Scientist: The target is a DUF2188 domain-containing protein, or possibly one domain of it, and the binder is a nanobody.

Target: MSIFATITDLSSGEVIERLGPFESATEGRTACAKAAGAVLMWQRAGYSWEAKEGGRVYQVPRDTVLEPEQE

Starting nanobody: QVQLQESGGGLVQAGGSLRLSCAASGTSSRIYSAGWYRQAPGKERELVAGITSLGFTFYADSVKGRFTISRDNAKNTVYLQMNSLKPEDTAVYYCAVNLEDVDRPDDLPLYWGQGTQVTVSS

Where is the site?

Colleague: Numbering each chain sequentially, it spans the target's Gly37–Trp42 loop, strand residues Gln43, Arg44, Trp49 and Glu53, and helical Thr26, Arg29 and Glu69. All structures and outcomes here are computed, with nothing measured in a lab.

Scientist: One nanobody variant combines p.Gly35Asp in CDR1, p.Ser53Asp in CDR2 and p.Leu108Ile in CDR3. What do the original residues touch?

Colleague: Gly35 grazes target Val39 and Met41, Ser53 grazes target Thr26 and Thr30, and Leu108 rests against target Arg29 and Trp49. The variant ranks far worse than the start, with no reliable pose. Burying charge may be costly, but no single change can be blamed.

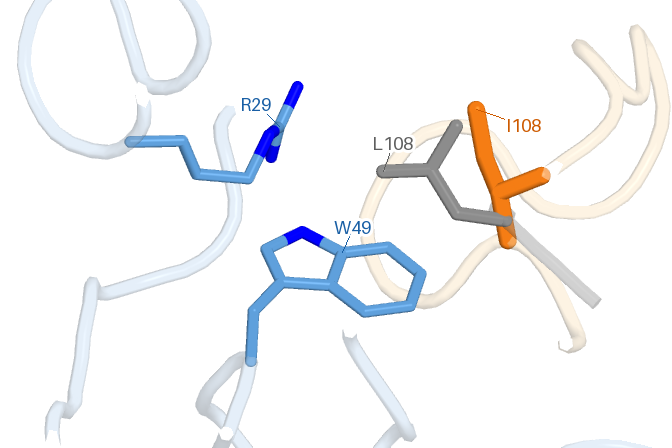
p.Leu108Ile overlaid on the earlier pose near target Arg29 and Trp49, with the old side chain gray, the new orange and target residues blue. Only one of the repeated predictions is pictured each time, with dashes for its possible hydrogen bonds; the description keeps to bonds found in a majority of the models.

Scientist: What about p.Gly50Tyr in CDR2, where glycine just brushes target Val39?

Colleague: Predicted binding is much weaker, and the placement is uncertain. There is probably too little room for a ring.

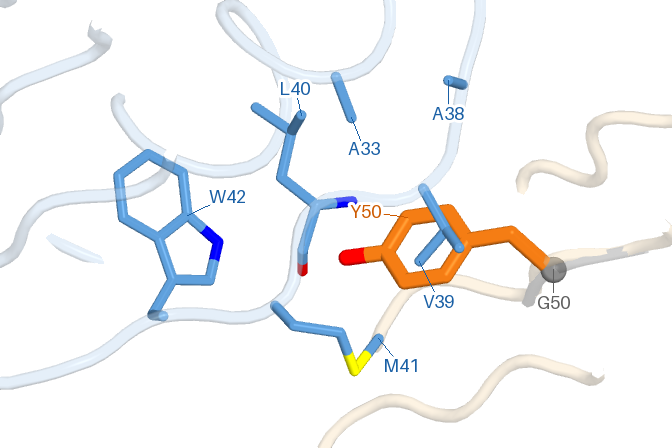
p.Gly50Tyr overlaid on the earlier pose near target Ala38–Trp42.

Scientist: And p.Phe58Arg, also in CDR2?

Colleague: Phe58 lies against target Ala33, Lys34, Gly37, Ala38 and Val39. Arginine is predicted to be strongly deleterious, leaving no dependable pose. A long, positive side chain may sit poorly near that lysine.

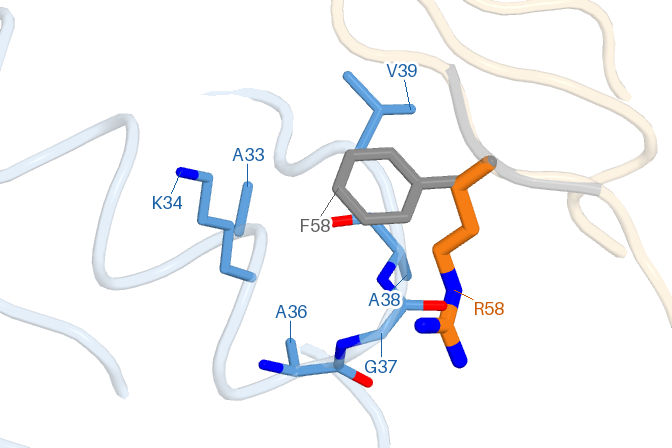
p.Phe58Arg overlaid on the earlier pose near target Lys34 and Gly37–Val39.

Scientist: Ala96 in CDR3 touches target Met41. How does p.Ala96Asp fare?

Colleague: It ranks far worse and cannot be placed reliably. A carboxylate against methionine would likely shed water without gaining a partner.

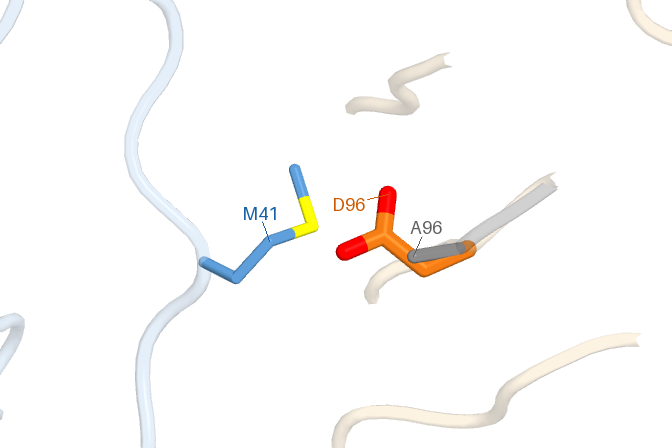
p.Ala96Asp overlaid on the earlier pose beside target Met41.

Scientist: Leu110 in CDR3 also meets target Met41. What does p.Leu110Arg do?

Colleague: It is computed to be highly unfavorable, with no trustworthy pose. That methionine seems to prefer a nonpolar neighbor.

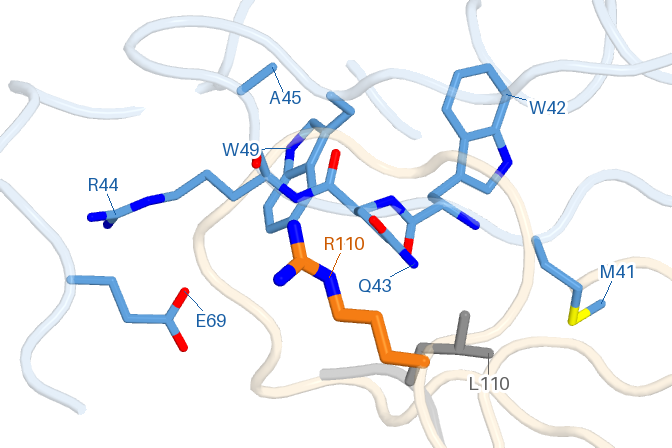
p.Leu110Arg overlaid on the earlier pose near target Met41–Arg44.

Scientist: How about p.Ser33Asn in CDR1 with p.Val102Pro and p.Pro109Thr in CDR3?

Colleague: Ser33 skims target Val39, Leu40 and Met41, while the other two make no lasting contact. This variant ranks better and becomes the parent sequence. Asn33 leans on target Val39 and hydrogen-bonds to the target's Leu40 backbone. Binder Asn98 gains contact with target Met41, and binder Asp106 swaps its salt bridge from target Arg62 to Arg29, also hydrogen-bonding to target Trp49. The backbone bond may help, but so may a reshaped CDR3.

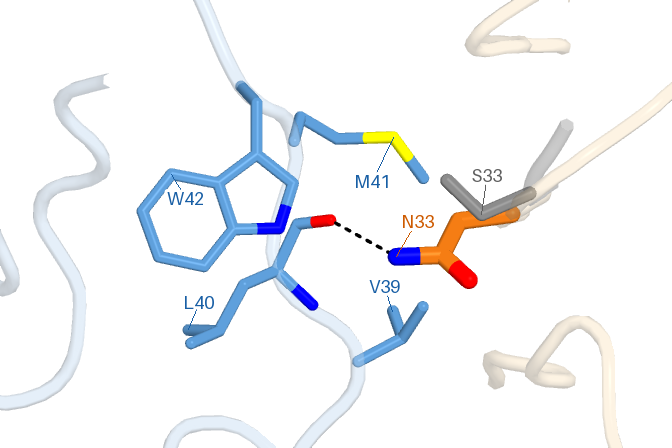
p.Ser33Asn beside target Val39–Trp42.

Scientist: On that parent, what does p.Leu108Gly do to the contact with target Arg29 and Trp49?

Colleague: The variant is predicted to bind far more weakly, and its pose is unresolved. Removing leucine probably leaves a gap against the tryptophan ring and arginine stem.

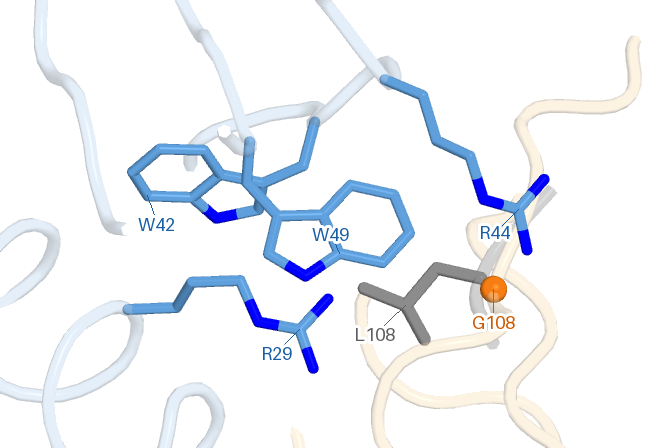
p.Leu108Gly near target Arg29, Trp42, Arg44 and Trp49.

Scientist: Suppose p.Phe56Met in CDR2 joins p.Ala96Ser and p.Leu108Trp?

Colleague: Phe56 touches target Lys34, Ala96 target Met41, and Leu108 target Arg29 and Trp49. The combination ranks worse. Met56 has no lasting contact, Ser96 only grazes the methionine, and Trp108 keeps leucine's partners. Binder Phe58 loses target Val39, and binder Asp106 loses its bonds to target Arg29 and Trp49. Looser packing may explain it, though the changes cannot be separated.

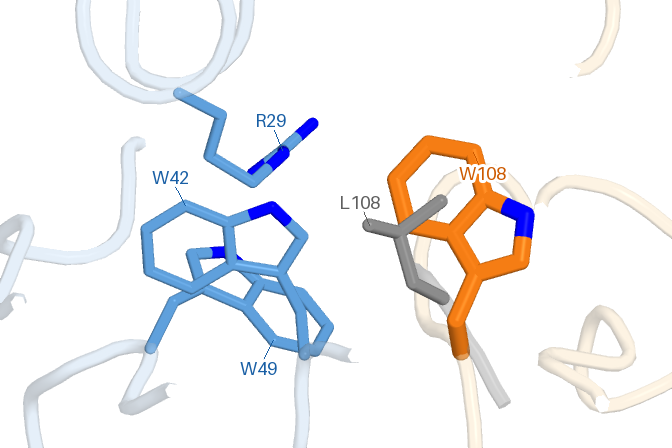
p.Leu108Trp near target Arg29, Trp42 and Trp49.

Scientist: What about p.Asp106Gly in CDR3?

Colleague: Asp106 forms a salt bridge with target Arg29 and hydrogen-bonds to target Trp49 and the Asp63 backbone. It touches target Trp49, Arg62 and Asp63, close to that aspartate's negative charge. Predicted binding is much stronger with glycine, making this the parent sequence. Gly106 hydrogen-bonds to target Arg29 through its backbone, although binder Tyr32 loses its bond to that arginine and binder Phe56 leaves target Lys34. Relieved repulsion and a more flexible loop plausibly outweigh the losses.

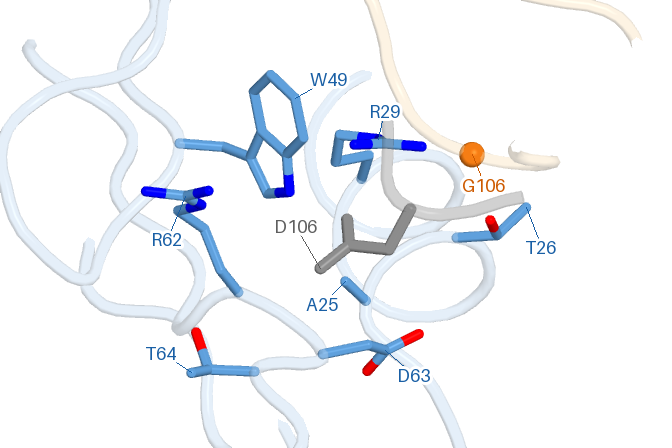
p.Asp106Gly near target Arg29, Trp49, Arg62 and Asp63.

Scientist: And p.Gly35Ser, p.Gly50Ile and p.Ala96Ser together?

Colleague: Gly35 and Gly50 lightly touch target Met41 and Val39, respectively, and Ala96 sits against that methionine. The set is predicted to be strongly deleterious, with no settled pose. Enlarging all three may crowd the target loop.

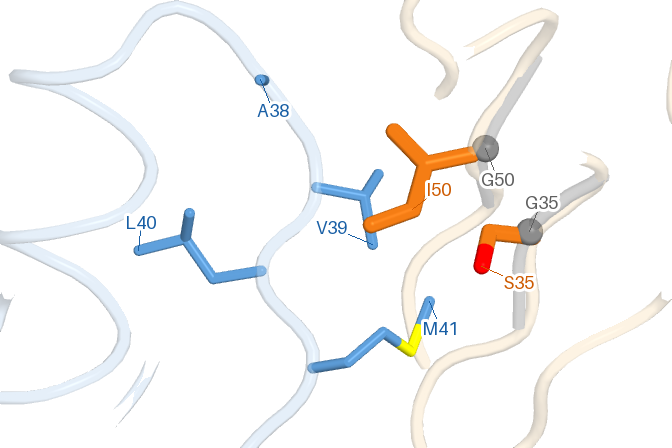
p.Gly50Ile and p.Gly35Ser overlaid on the earlier pose near target Ala38–Met41.

Scientist: Within CDR3, what about p.Asn98Asp, p.Gly106Arg and p.Leu108Ile?

Colleague: Asn98 contacts target Met41 and Trp42, hydrogen-bonding to the latter's backbone. Gly106 bonds to target Arg29. Leu108 meets target Arg29, Trp42 and Trp49, and its backbone bonds to target Arg44. The variant ranks far worse and lacks a reliable pose. Aspartate cannot donate a side-chain hydrogen bond as asparagine can, and arginine may repel target Arg29, but neither effect is isolated.

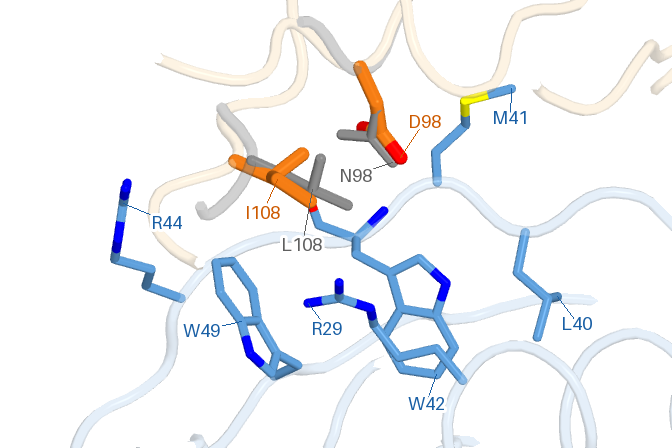
p.Asn98Asp and p.Leu108Ile overlaid on the earlier pose near target Arg29, Met41, Trp42 and Trp49.

Scientist: Leu110 now lies against target Met41 and Gln43. How does p.Leu110Ser compare?

Colleague: It is computed to be very unfavorable. Ser110 hydrogen-bonds to the target's Trp42 backbone but gives up leucine's packing. Binder Tyr37 loses target Met41, and binder Gly106 its bond to target Arg29. Binder Tyr32, Phe56 and Phe58 regain contacts, apparently without compensating. As with arginine here, lost nonpolar contact is the likely cost.

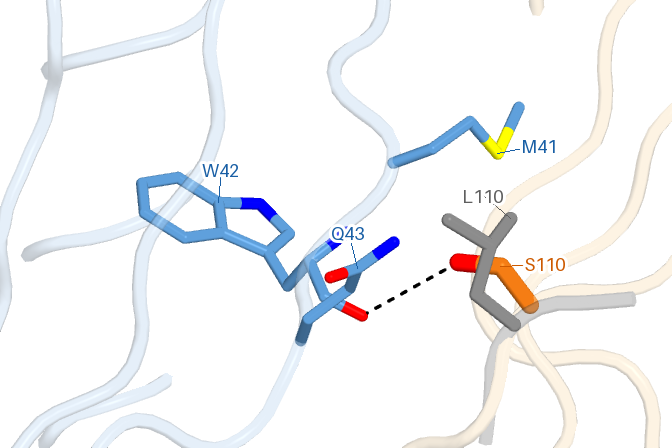
p.Leu110Ser beside target Met41, Trp42 and Gln43.

Scientist: What about p.Phe58Asn, with the ring now against target Gly37 and Ala38?

Colleague: It ranks better and becomes the parent sequence. Asn58 keeps target Ala38 and hydrogen-bonds to the target's Val39 backbone. A short, neutral amide seems to suit this loop edge in a way that arginine does not.

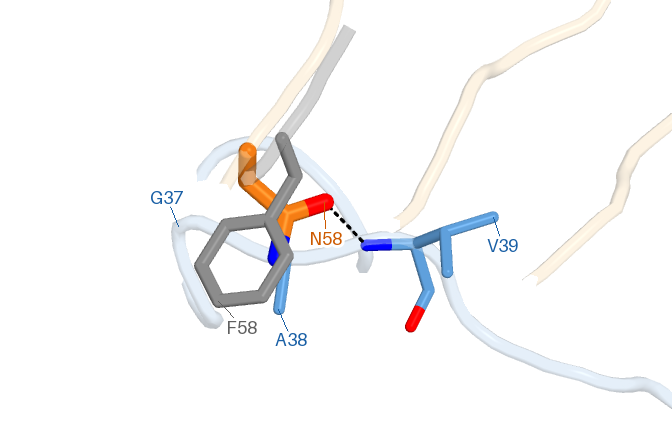
p.Phe58Asn beside target Gly37, Ala38 and Val39.

Scientist: And p.Gly50Asn, where glycine still brushes target Val39?

Colleague: This variant is predicted to bind much more weakly. Asn50 presses against the valine, but the binder's framework loses contacts: Tyr37 with target Met41, and Leu47 with target Val39 and Glu53. As with tyrosine, the added bulk probably holds the surfaces apart.

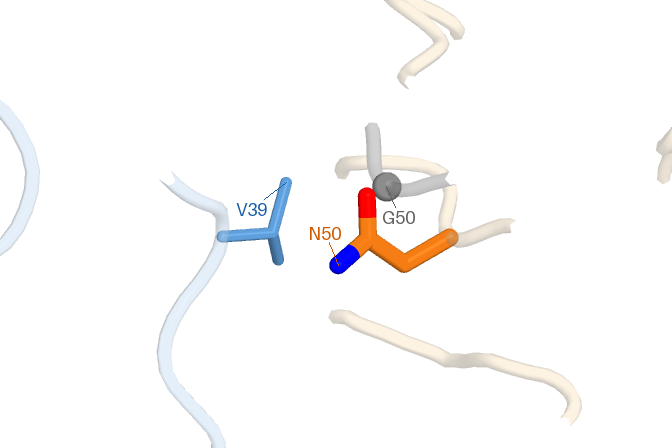
p.Gly50Asn beside target Val39.

Scientist: How do p.Gly35Leu, p.Ala96Glu and p.Leu108His fare together?

Colleague: Gly35 grazes target Met41, Ala96 rests on it, and Leu108 meets target Arg29, Trp42 and Trp49. They rank far worse, with no credible pose. Bulk and charge around the methionine could be responsible, as could the more polar histidine.

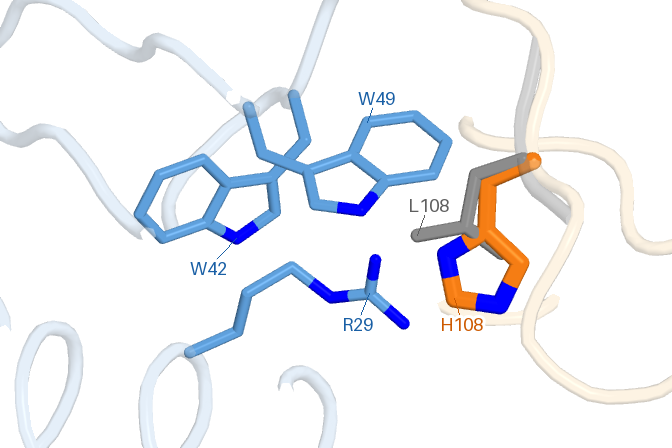
p.Leu108His overlaid on the earlier pose near target Arg29, Trp42 and Trp49.

Scientist: Asp107 in CDR3 forms a salt bridge with target Arg44. What does p.Asp107Gln do?

Colleague: Predicted binding is far weaker, and the pose is uncertain. Neutral glutamine cannot keep the charge pairing, which probably anchors CDR3.

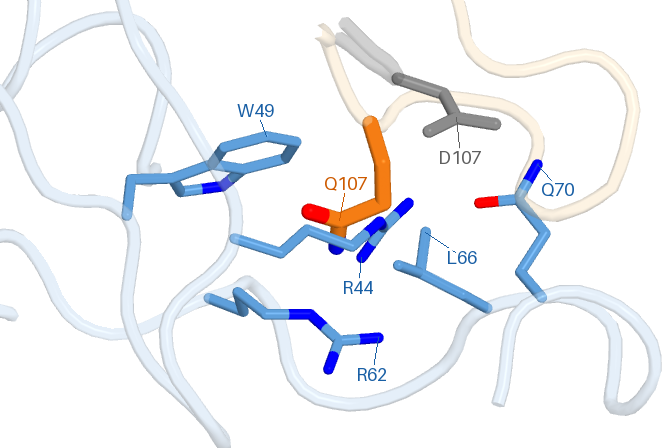
p.Asp107Gln overlaid on the earlier pose near target Arg44 and Trp49.

Scientist: Which design comes out best overall?

Colleague: The one carrying p.Ser33Asn, p.Phe58Asn, p.Val102Pro, p.Asp106Gly and p.Pro109Thr. It ranks far better than the start, with a confidently predicted interface.

Final nanobody: QVQLQESGGGLVQAGGSLRLSCAASGTSSRIYNAGWYRQAPGKERELVAGITSLGFTNYADSVKGRFTISRDNAKNTVYLQMNSLKPEDTAVYYCAVNLEDPDRPGDLTLYWGQGTQVTVSS

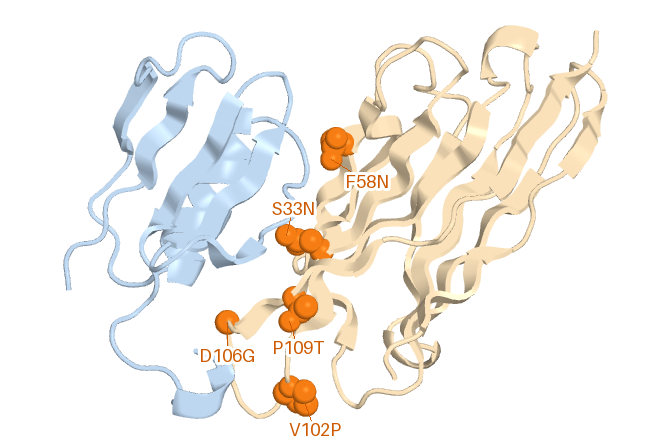
The final complex, with the target pale blue, the binder pale orange and side chains differing from the start as orange spheres.

Scientist: So what does this target want from a binder?

Colleague: The predictions favor neutral amides along the target loop's backbone: binder Asn58, Asn33 and Asn98 bond to target Val39, Leu40 and Trp42, respectively, though only Asn58 is examined alone. They favor nonpolar contact too, with binder Ala96 and Leu110 at target Met41, and binder Leu108 against target Arg29, Trp42 and Trp49. Framework Tyr37 and Leu47 add packing.

Charge appears useful where it is well paired. Binder Asp107 meets target Arg44, and binder Arg104 meets target Glu69, although that pair is never varied. Glycine is favored at binder positions 50 and 106, and perhaps 35, which changes only in combinations.

The predictions argue against bulk at binder position 50, arginine at 58, and stripping the side chain from 108 or the charge from 107. They also disfavor polar or charged replacements facing target Met41, and an acid close to target Asp63.